The target was the energy transducer TonB from Bacteroidota.

Target sequence: MKKIISIFTLIILCSISYGQDQKEEFTIVENMPIFKGCEKKKTQSKRDQCTNVELYKFIVKNVRYPKDLFGQGLSGTTYVTFRVDTTGKVIDERIEGKFPGESGYKFDEEALKVVRQIPTMTPGMTKGEPQAVQYTIPVRFSEK

Starting nanobody, numbered sequentially along the chain: EVQLVESGGGLVQAGGSLRLSCVASGITVSDAVLAWYRQPPGNERDWVATIMLSMTQYADSVKGRFTVSRDNAKNTLYLQMNSLEPEDTATYYCWDLFDEIWGQGTLVTVSS

The predicted pose of the binder on its target:
């Protein structure tokens, strides 16, 4: 019994210390959002890794190269920021880093389109309450 | 073509440290999503760590002991492994999410 109480106390103190010492962003999420199909993983860290993999796989599989630019050898990355809200919906998507070059805005538009297609996720949770979580992801384009 | 080549594996005593390298070609590691996995003998491949932009994630079993990082000038991903335990014995693989490419693996053996 004494050892169990000590374990719970240490867990609580570690969470408090981490959040207080280094998080100037003040965004501490106990459970990150979960991408559809990743709920069954055994541990939180495996669900998080599954979510990152499946989210990027979704982007790669669904992003479209602008047809009118195909054949010019253009390759690059658009960085998109978005939020997973308290219901698990993707909202507030915006360009964080533009695709370089004169035609870059067409890639940026395609990156926003694919981010809007992200299916509803399990929302992030902190202290039993849903919490919005912000992401910034690379959306990569290449002619292949 | 995208290629990943792991190195730095070997035999190390429990409590020791080892640094694995994954040299990439055909991609730029600074904007890739890269991960380390490991396959213990007779077991399935398990996730170890992921790096994306400035964000890192770790399996619970390695948190506080392992650190993933990269050197953009050398186009190389690293896994610093400290306080090694016999349970860390495995073949370690580098993985590139966007291209779905694995490296060949490097064997780490931790002896007691």
């Amino acid at each position: 019994m004494k050892k169990i109480i000590s374990i719970f106390t240490l867990i609580i103190l570690c969470s408090i210390s981490y959040g207080q010492d280094q998080k100037e962003e003040f965004t501490i999420v106990e459970n990150m959002p979960i991408f559809k199909g990743c709920e069954k993983k055994k541990t939180q860290s495996k669900r998080d890794q599954c979510t990152n993999v499946e989210l990027y796989k979704f982007i790669v599989k669904n992003v479209r190269y602008p047809k009118d630019l195909f054949g010019q050898g253009l390759s690059g990355t658009t960085y998109v920021t978005f939020r997973v809200d308290t219901t698990g919906k993707v909202i507030d998507e915006r360009i964080e880093g533009k695709f370089p070059g004169e035609s870059g805005y067409k890639f940026d538009e395609e990156a926003l389109k694919v981010v809007r297609q992200i299916p509803t996720m399990t929302p992030g949770m902190t202290k039993g309450e849903p919490q919005a979580v912000q992401y910034t992801i690379p959306v990569r384009f290449s002619e292949k | 073509e995208v290629q990943l080549v792991e190195s730095g594996g070997g035999l190390v005593q429990a409590g020791g440290s080892l640094r694995l390298s994954c040299v990439a070609s055909g991609i730029t590691v600074s904007d890739a999503v890269l991960a380390w996995y490991r396959q213990p003998p007779g077991n399935e491949r398990d996730w170890v760590a992921t790096i994306m932009l400035s964000m890192t994630q770790y399996a619970d079993s390695v948190k506080g002991r392992f650190t993933v990082s990269r050197d953009n000038a050398k186009n190389t991903l690293y896994l610093q492994m400290n306080s090694l335990e016999p349970e860390d014995t495995a073949t370690y693989y580098c993985w590139d999410l966007f291209d779905e490419i694995w490296g060949q693996g490097t064997l780490v053996t931790v002896s007691s």

All structures and effects on binding were evaluated by computation rather than measured.

## Variant 1: D31G/L97Y

Asp31 in the binder's CDR1 hydrogen-bonded to target Thr77 and packed against Tyr79, while Leu97 in CDR3 rested on the target's helical Val53 and Tyr56. The binder bearing D31G/L97Y underperformed the parent sequence in the prediction. No reliable pose emerged. Glycine removed a hydrogen-bonding side chain, and tyrosine may have been too large for the leucine site.

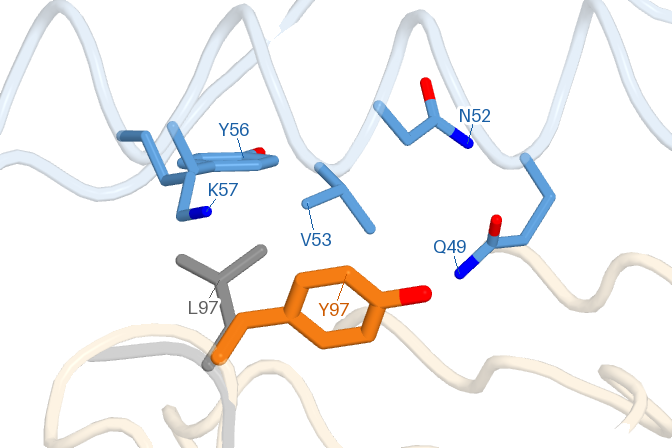
L97Y laid onto the parent pose near target Val53 and Tyr56, with the old side chain gray, the new one orange and the target blue. Throughout, dashed lines are the polar contacts of just the one model drawn; the text follows the consensus of the predictions, so the two can differ.

## Variant 2: D31G/F98Y

D31G was next paired with a mutation of CDR3 Phe98, which packed on target Val60 and Arg140. In silico, the pair looked neutral and was not kept. The pose shifted, and Gly31 only grazed target Tyr79 and Pro138. Tyr98 added packing on Tyr56 and Pro138 and a hydrogen bond to the Pro138 backbone, while binder Thr50 bonded to target Asn52. These gains may have offset the lost aspartate contacts.

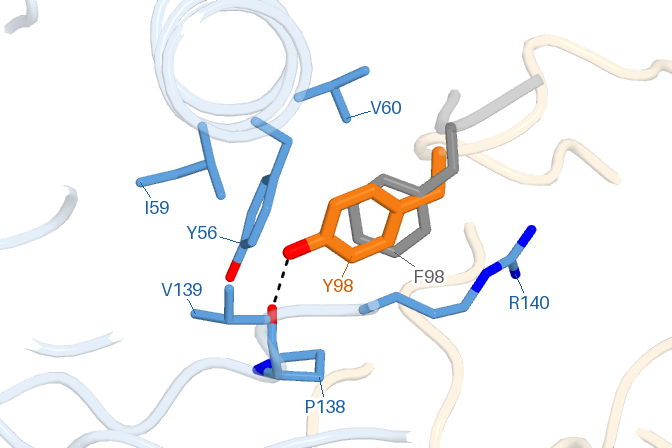
F98Y beside target Tyr56, Val60, Pro138 and Arg140.

## Variant 3: M52K/L97K

Met52 in CDR2 packed on target Tyr56 and Pro138, and Leu97 also lay against Tyr56. Under M52K/L97K, predicted binding was worse, and the complex could not be modelled with confidence. Burying charged amines against this largely nonpolar surface probably carried a desolvation cost.

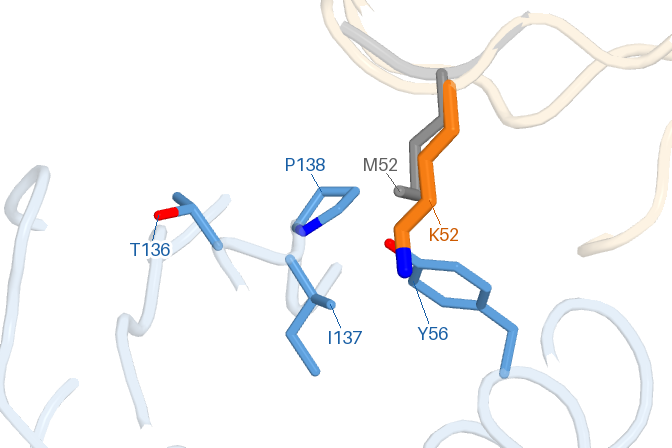
M52K laid onto the parent pose near target Tyr56 and Pro138.

## Variant 4: I27Y/L97W

Ile27 in CDR1 only brushed target Arg140, whereas Leu97 sat on Val53 and Tyr56. Swapping in I27Y/L97W was expected to leave a weaker binder, with no dependable pose. Together with variant 1, this suggested limited room for an aromatic ring at position 97, although Tyr27 could also have contributed.

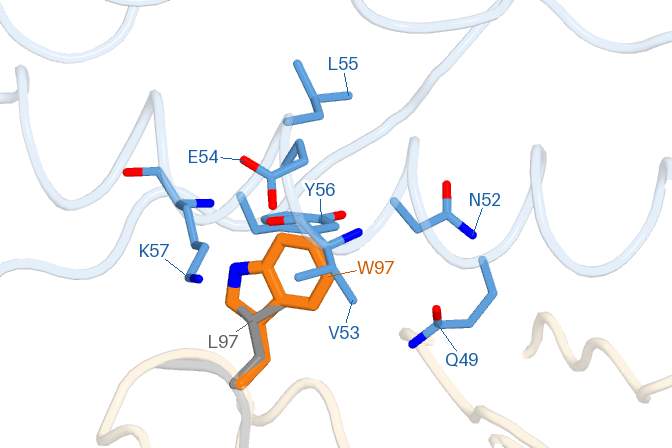
L97W laid onto the parent pose near target Val53, Tyr56 and Lys57.

## Variant 5: M52W/Y58L

These CDR2 mutations replaced Met52, which lay on target Tyr56 and Pro138, and Tyr58, which lightly touched Ser45. The computed result was weaker binding, and the binder's placement was uncertain. Tryptophan may have crowded a site that accommodated flexible methionine, or losing Tyr58 may have unsettled the nanobody itself.

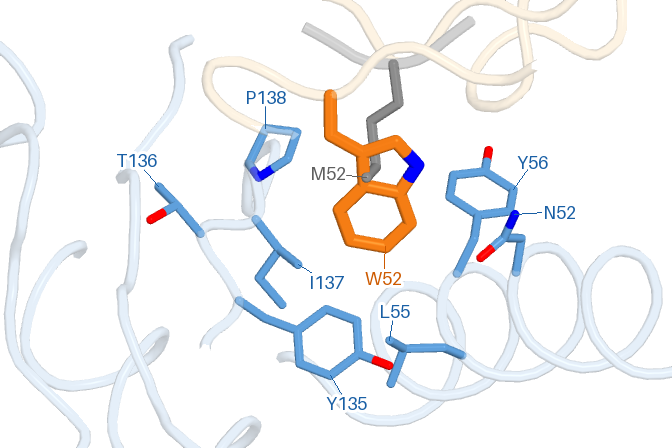
M52W beside target Asn52, Tyr56 and Pro138.

## Variant 6: W95M/D99Q

In CDR3, Trp95 made no persistent target contact, while Asp99 formed a salt bridge with target Arg140. The binder bearing W95M/D99Q was predicted to fall short of the parent sequence and lacked a credible pose. Neutral glutamine could not preserve the ion pair, a plausible cause, though Trp95 may also have supported the loop.

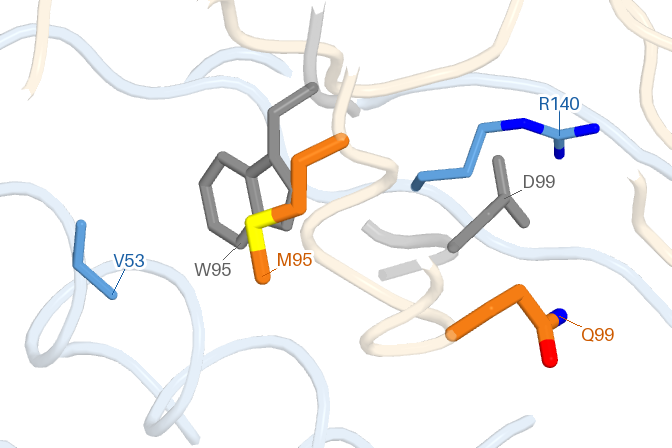
W95M/D99Q with target Val53 and Arg140.

## Variant 7: Q57R/L97Q

Gln57 in CDR2 packed on target Asp48 and hydrogen-bonded to Asn52, while Leu97 covered Val53 and Tyr56. Checked in silico, Q57R/L97Q looked like a step down. No trustworthy pose showed whether arginine could pair with Asp48. Glutamine at position 97 probably made a poor substitute for leucine's nonpolar surface.

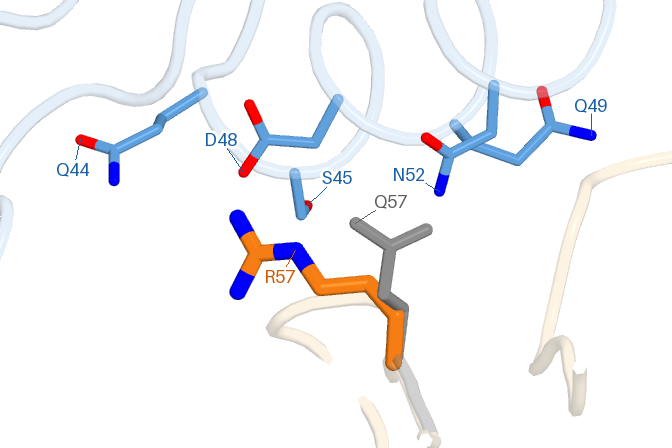
Q57R laid onto the parent pose near target Asp48, Gln49 and Asn52.

## Variant 8: M52I/F98W

Binder Met52 contacted target Tyr56 and Pro138, and Phe98 contacted Val60 and Arg140. Under M52I/F98W, predicted binding was far better, and this variant became the parent sequence.

Ile52 packed on target Asn52 and Tyr56. Trp98 retained the phenylalanine's contacts and extended to Tyr56, Ile59 and Val139, spanning the target's helix and strand. Binder Asp31 also gained a hydrogen bond to Tyr79. The larger indole probably filled a hydrophobic groove more completely, but its contribution was not separated from that of isoleucine.

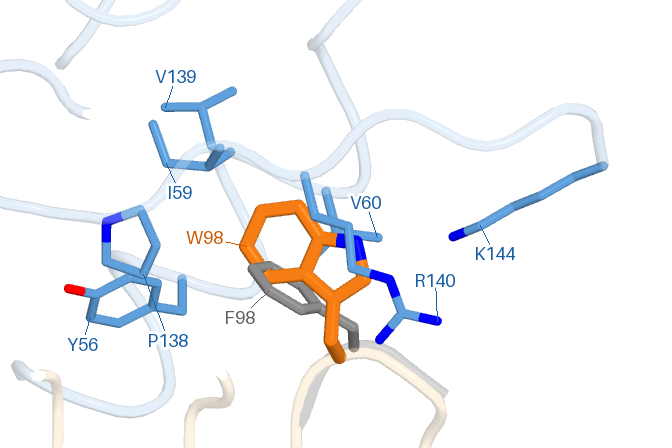
F98W among target Tyr56, Ile59, Val60, Val139 and Arg140.

## Variant 9: V33T/D96P

Val33 in CDR1 packed on target Tyr56, and Asp96 in CDR3 made only glancing contact with Arg140. Introducing V33T/D96P was expected to yield a much weaker binder, and no convincing pose was found. Threonine put a hydroxyl into a nonpolar contact, while proline may have distorted the loop carrying Leu97, Trp98 and Asp99.

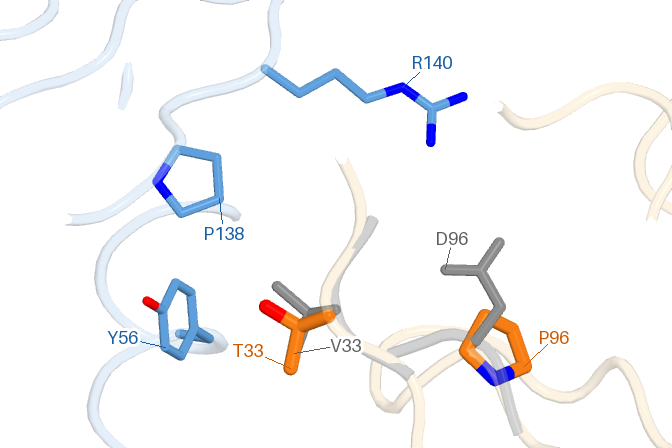
V33T/D96P laid onto the parent pose near target Tyr56, Pro138 and Arg140.

## Variant 10: I52F/L97P

Binder Ile52 lay against target Asn52 and Tyr56, and Leu97 against Val53 and Tyr56. Computed binding for I52F/L97P was far weaker, with the pose unresolved. A rigid ring may have fitted poorly at position 52, and proline both removed the leucine side chain and constrained the CDR3 backbone.

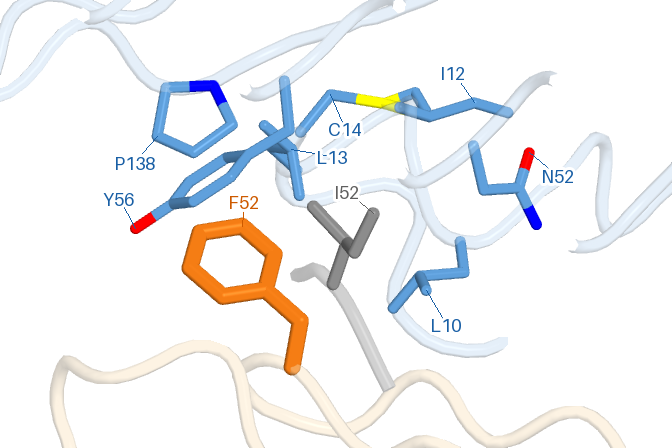
I52F with target Asn52, Tyr56 and Pro138.

## Variant 11: S54Y/M55Q

In CDR2, Ser54 and Met55 only skimmed target Leu13 and Asn52, respectively. The binder bearing S54Y/M55Q performed much like the parent sequence in the model and was not retained. Tyr54 grazed target Ile12, and Gln55 grazed Thr9. Both positions apparently lay at the rim, where side chains mattered little.

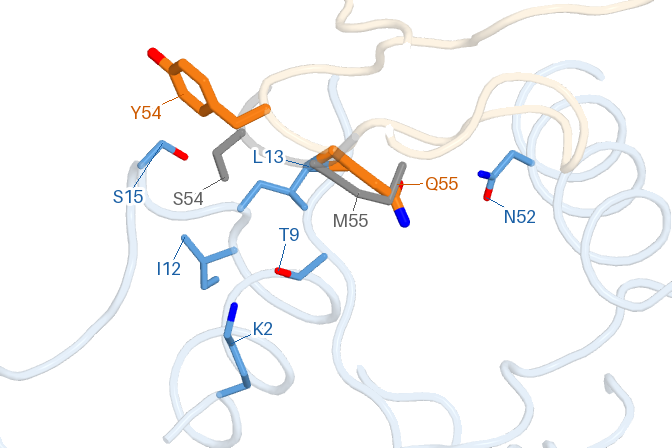
S54Y/M55Q near target Thr9, Ile12, Leu13 and Asn52.

## Variant 12: T56N/A59T

Binder Thr56 had no lasting target contact, and Ala59 lightly touched target Ser45. In silico, T56N/A59T made little difference, so the parent sequence stood. Asn56 remained unengaged, and Thr59 brushed Ser45 and Lys46. A salt bridge appeared between binder Asp46 and target Lys46 without evident benefit, perhaps because water competes effectively with peripheral ion pairs.

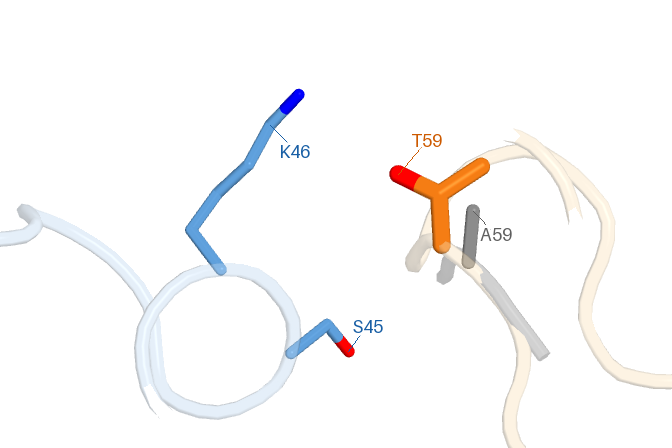
A59T beside target Ser45 and Lys46.

## Variant 13: D31N/A32G

Binder Asp31 hydrogen-bonded to target Thr77 and Tyr79 and packed on the latter, while Ala32 made no consistent contact. Under D31N/A32G, predicted binding improved, and both mutations were carried forward.

Asn31 kept both interactions with Tyr79 but not the Thr77 bond, Gly32 stayed clear of the target, and binder Asp60 gained packing on Ser45. These contacts did not readily explain the gain. A neutral amide may have been easier to desolvate, or glycine may have relaxed CDR1.

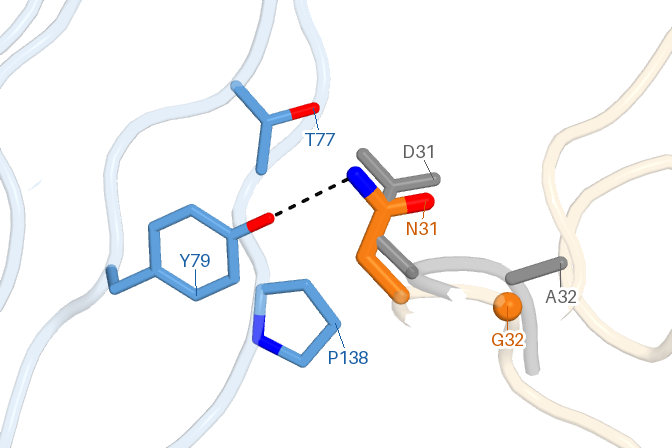
D31N/A32G near target Thr77, Tyr79 and Pro138.

## Variant 14: M55Q/Q57S

In the current parent sequence, Met55 packed on target Tyr135, and Gln57 hydrogen-bonded to Asn52. Swapping in M55Q/Q57S was expected to produce a much stronger binder, and the variant became the new parent sequence.

Gln55 made no stable contact, and Ser57 only brushed Asn52. The gains lay elsewhere: binder Trp47 and Thr50 formed hydrogen bonds to target Gln49, and Asp60 exchanged packing on Ser45 for a hydrogen bond. The shorter serine may have let this face settle against the helix. M55Q had appeared in the neutral variant 11, which pointed toward Q57S, although the background and partner mutation differed.

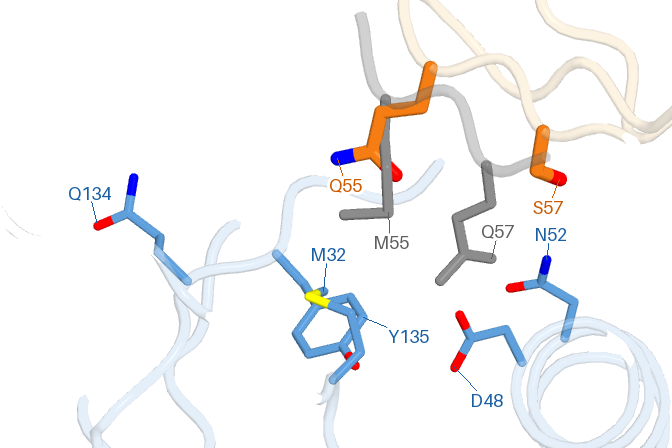
M55Q/Q57S near target Asp48, Asn52 and Tyr135.

## Variant 15: I52F/W98F

Binder Ile52 now packed on target Tyr56 and Pro138, and Trp98 on Tyr56, Ile59, Val60, Val139 and Arg140. The calculation for I52F/W98F gave far weaker binding and no reliable pose. Phenylalanine at position 98 presumably gave up the indole's wider packing, while at position 52 it may again have been too bulky.

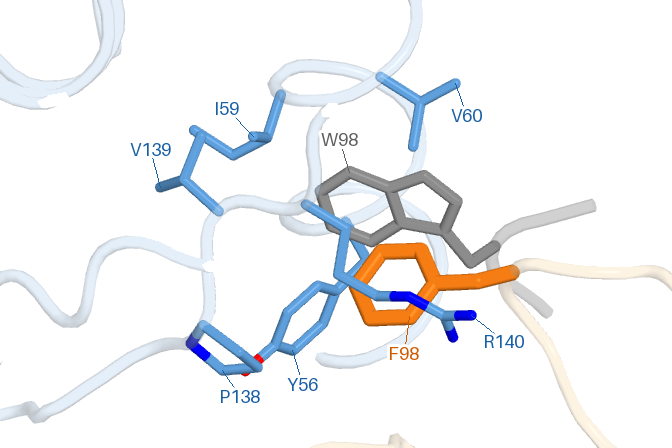
W98F among target Tyr56, Ile59, Val60, Val139 and Arg140.

## The final design and the target's preferences

The best design was variant 14, carrying D31N/A32G/M52I/M55Q/Q57S/F98W. It had a confidently modelled interface and was predicted to bind far better than the starting nanobody.

Final sequence: EVQLVESGGGLVQAGGSLRLSCVASGITVSNGVLAWYRQPPGNERDWVATIILSQTSYADSVKGRFTVSRDNAKNTLYLQMNSLEPEDTATYYCWDLWDEIWGQGTLVTVSS

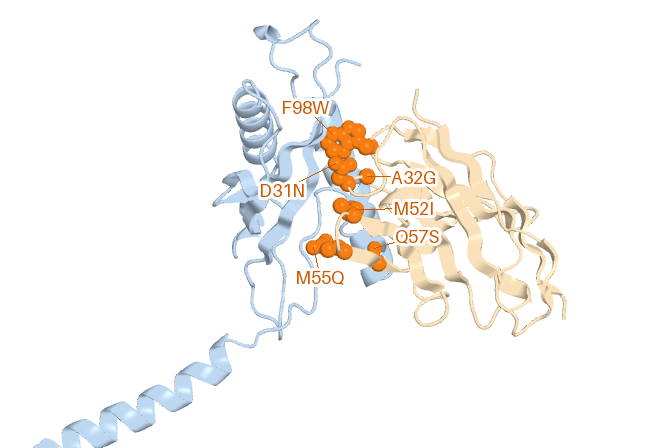
The final complex, with the target pale blue, the binder pale orange and side chains differing from the start as orange spheres.

The predictions favored a hydrophobic core around target Tyr56. Binder Trp98 supplied a large aromatic surface reaching Ile59, Val60, Val139 and Arg140. Aliphatic residues suited the surrounding sites: Val33 on Tyr56, Ile52 on Tyr56 and Pro138, Leu53 on Tyr79 and the Thr136 to Pro138 strand, and Leu97, alongside Trp95, on Val53.

Around this core, the models favored polar partners. Binder Asn31 hydrogen-bonded to target Tyr79 and, in the final model, Thr77, while acidic Asp99 paired with Arg140. Binder Tyr37, Trp47 and Thr50 bonded to target Gln49, and Asp60 to Ser45, with a small serine at position 57. Binder positions 54, 55, 56 and 59 appeared tolerant.

The predictions disfavored variants with lysine or aromatic rings at binder position 52, any tested replacement of Leu97, threonine at 33, proline in CDR3, or loss of the Asp99 charge. Because every mutation was tested in a pair, these individual preferences remained inferences.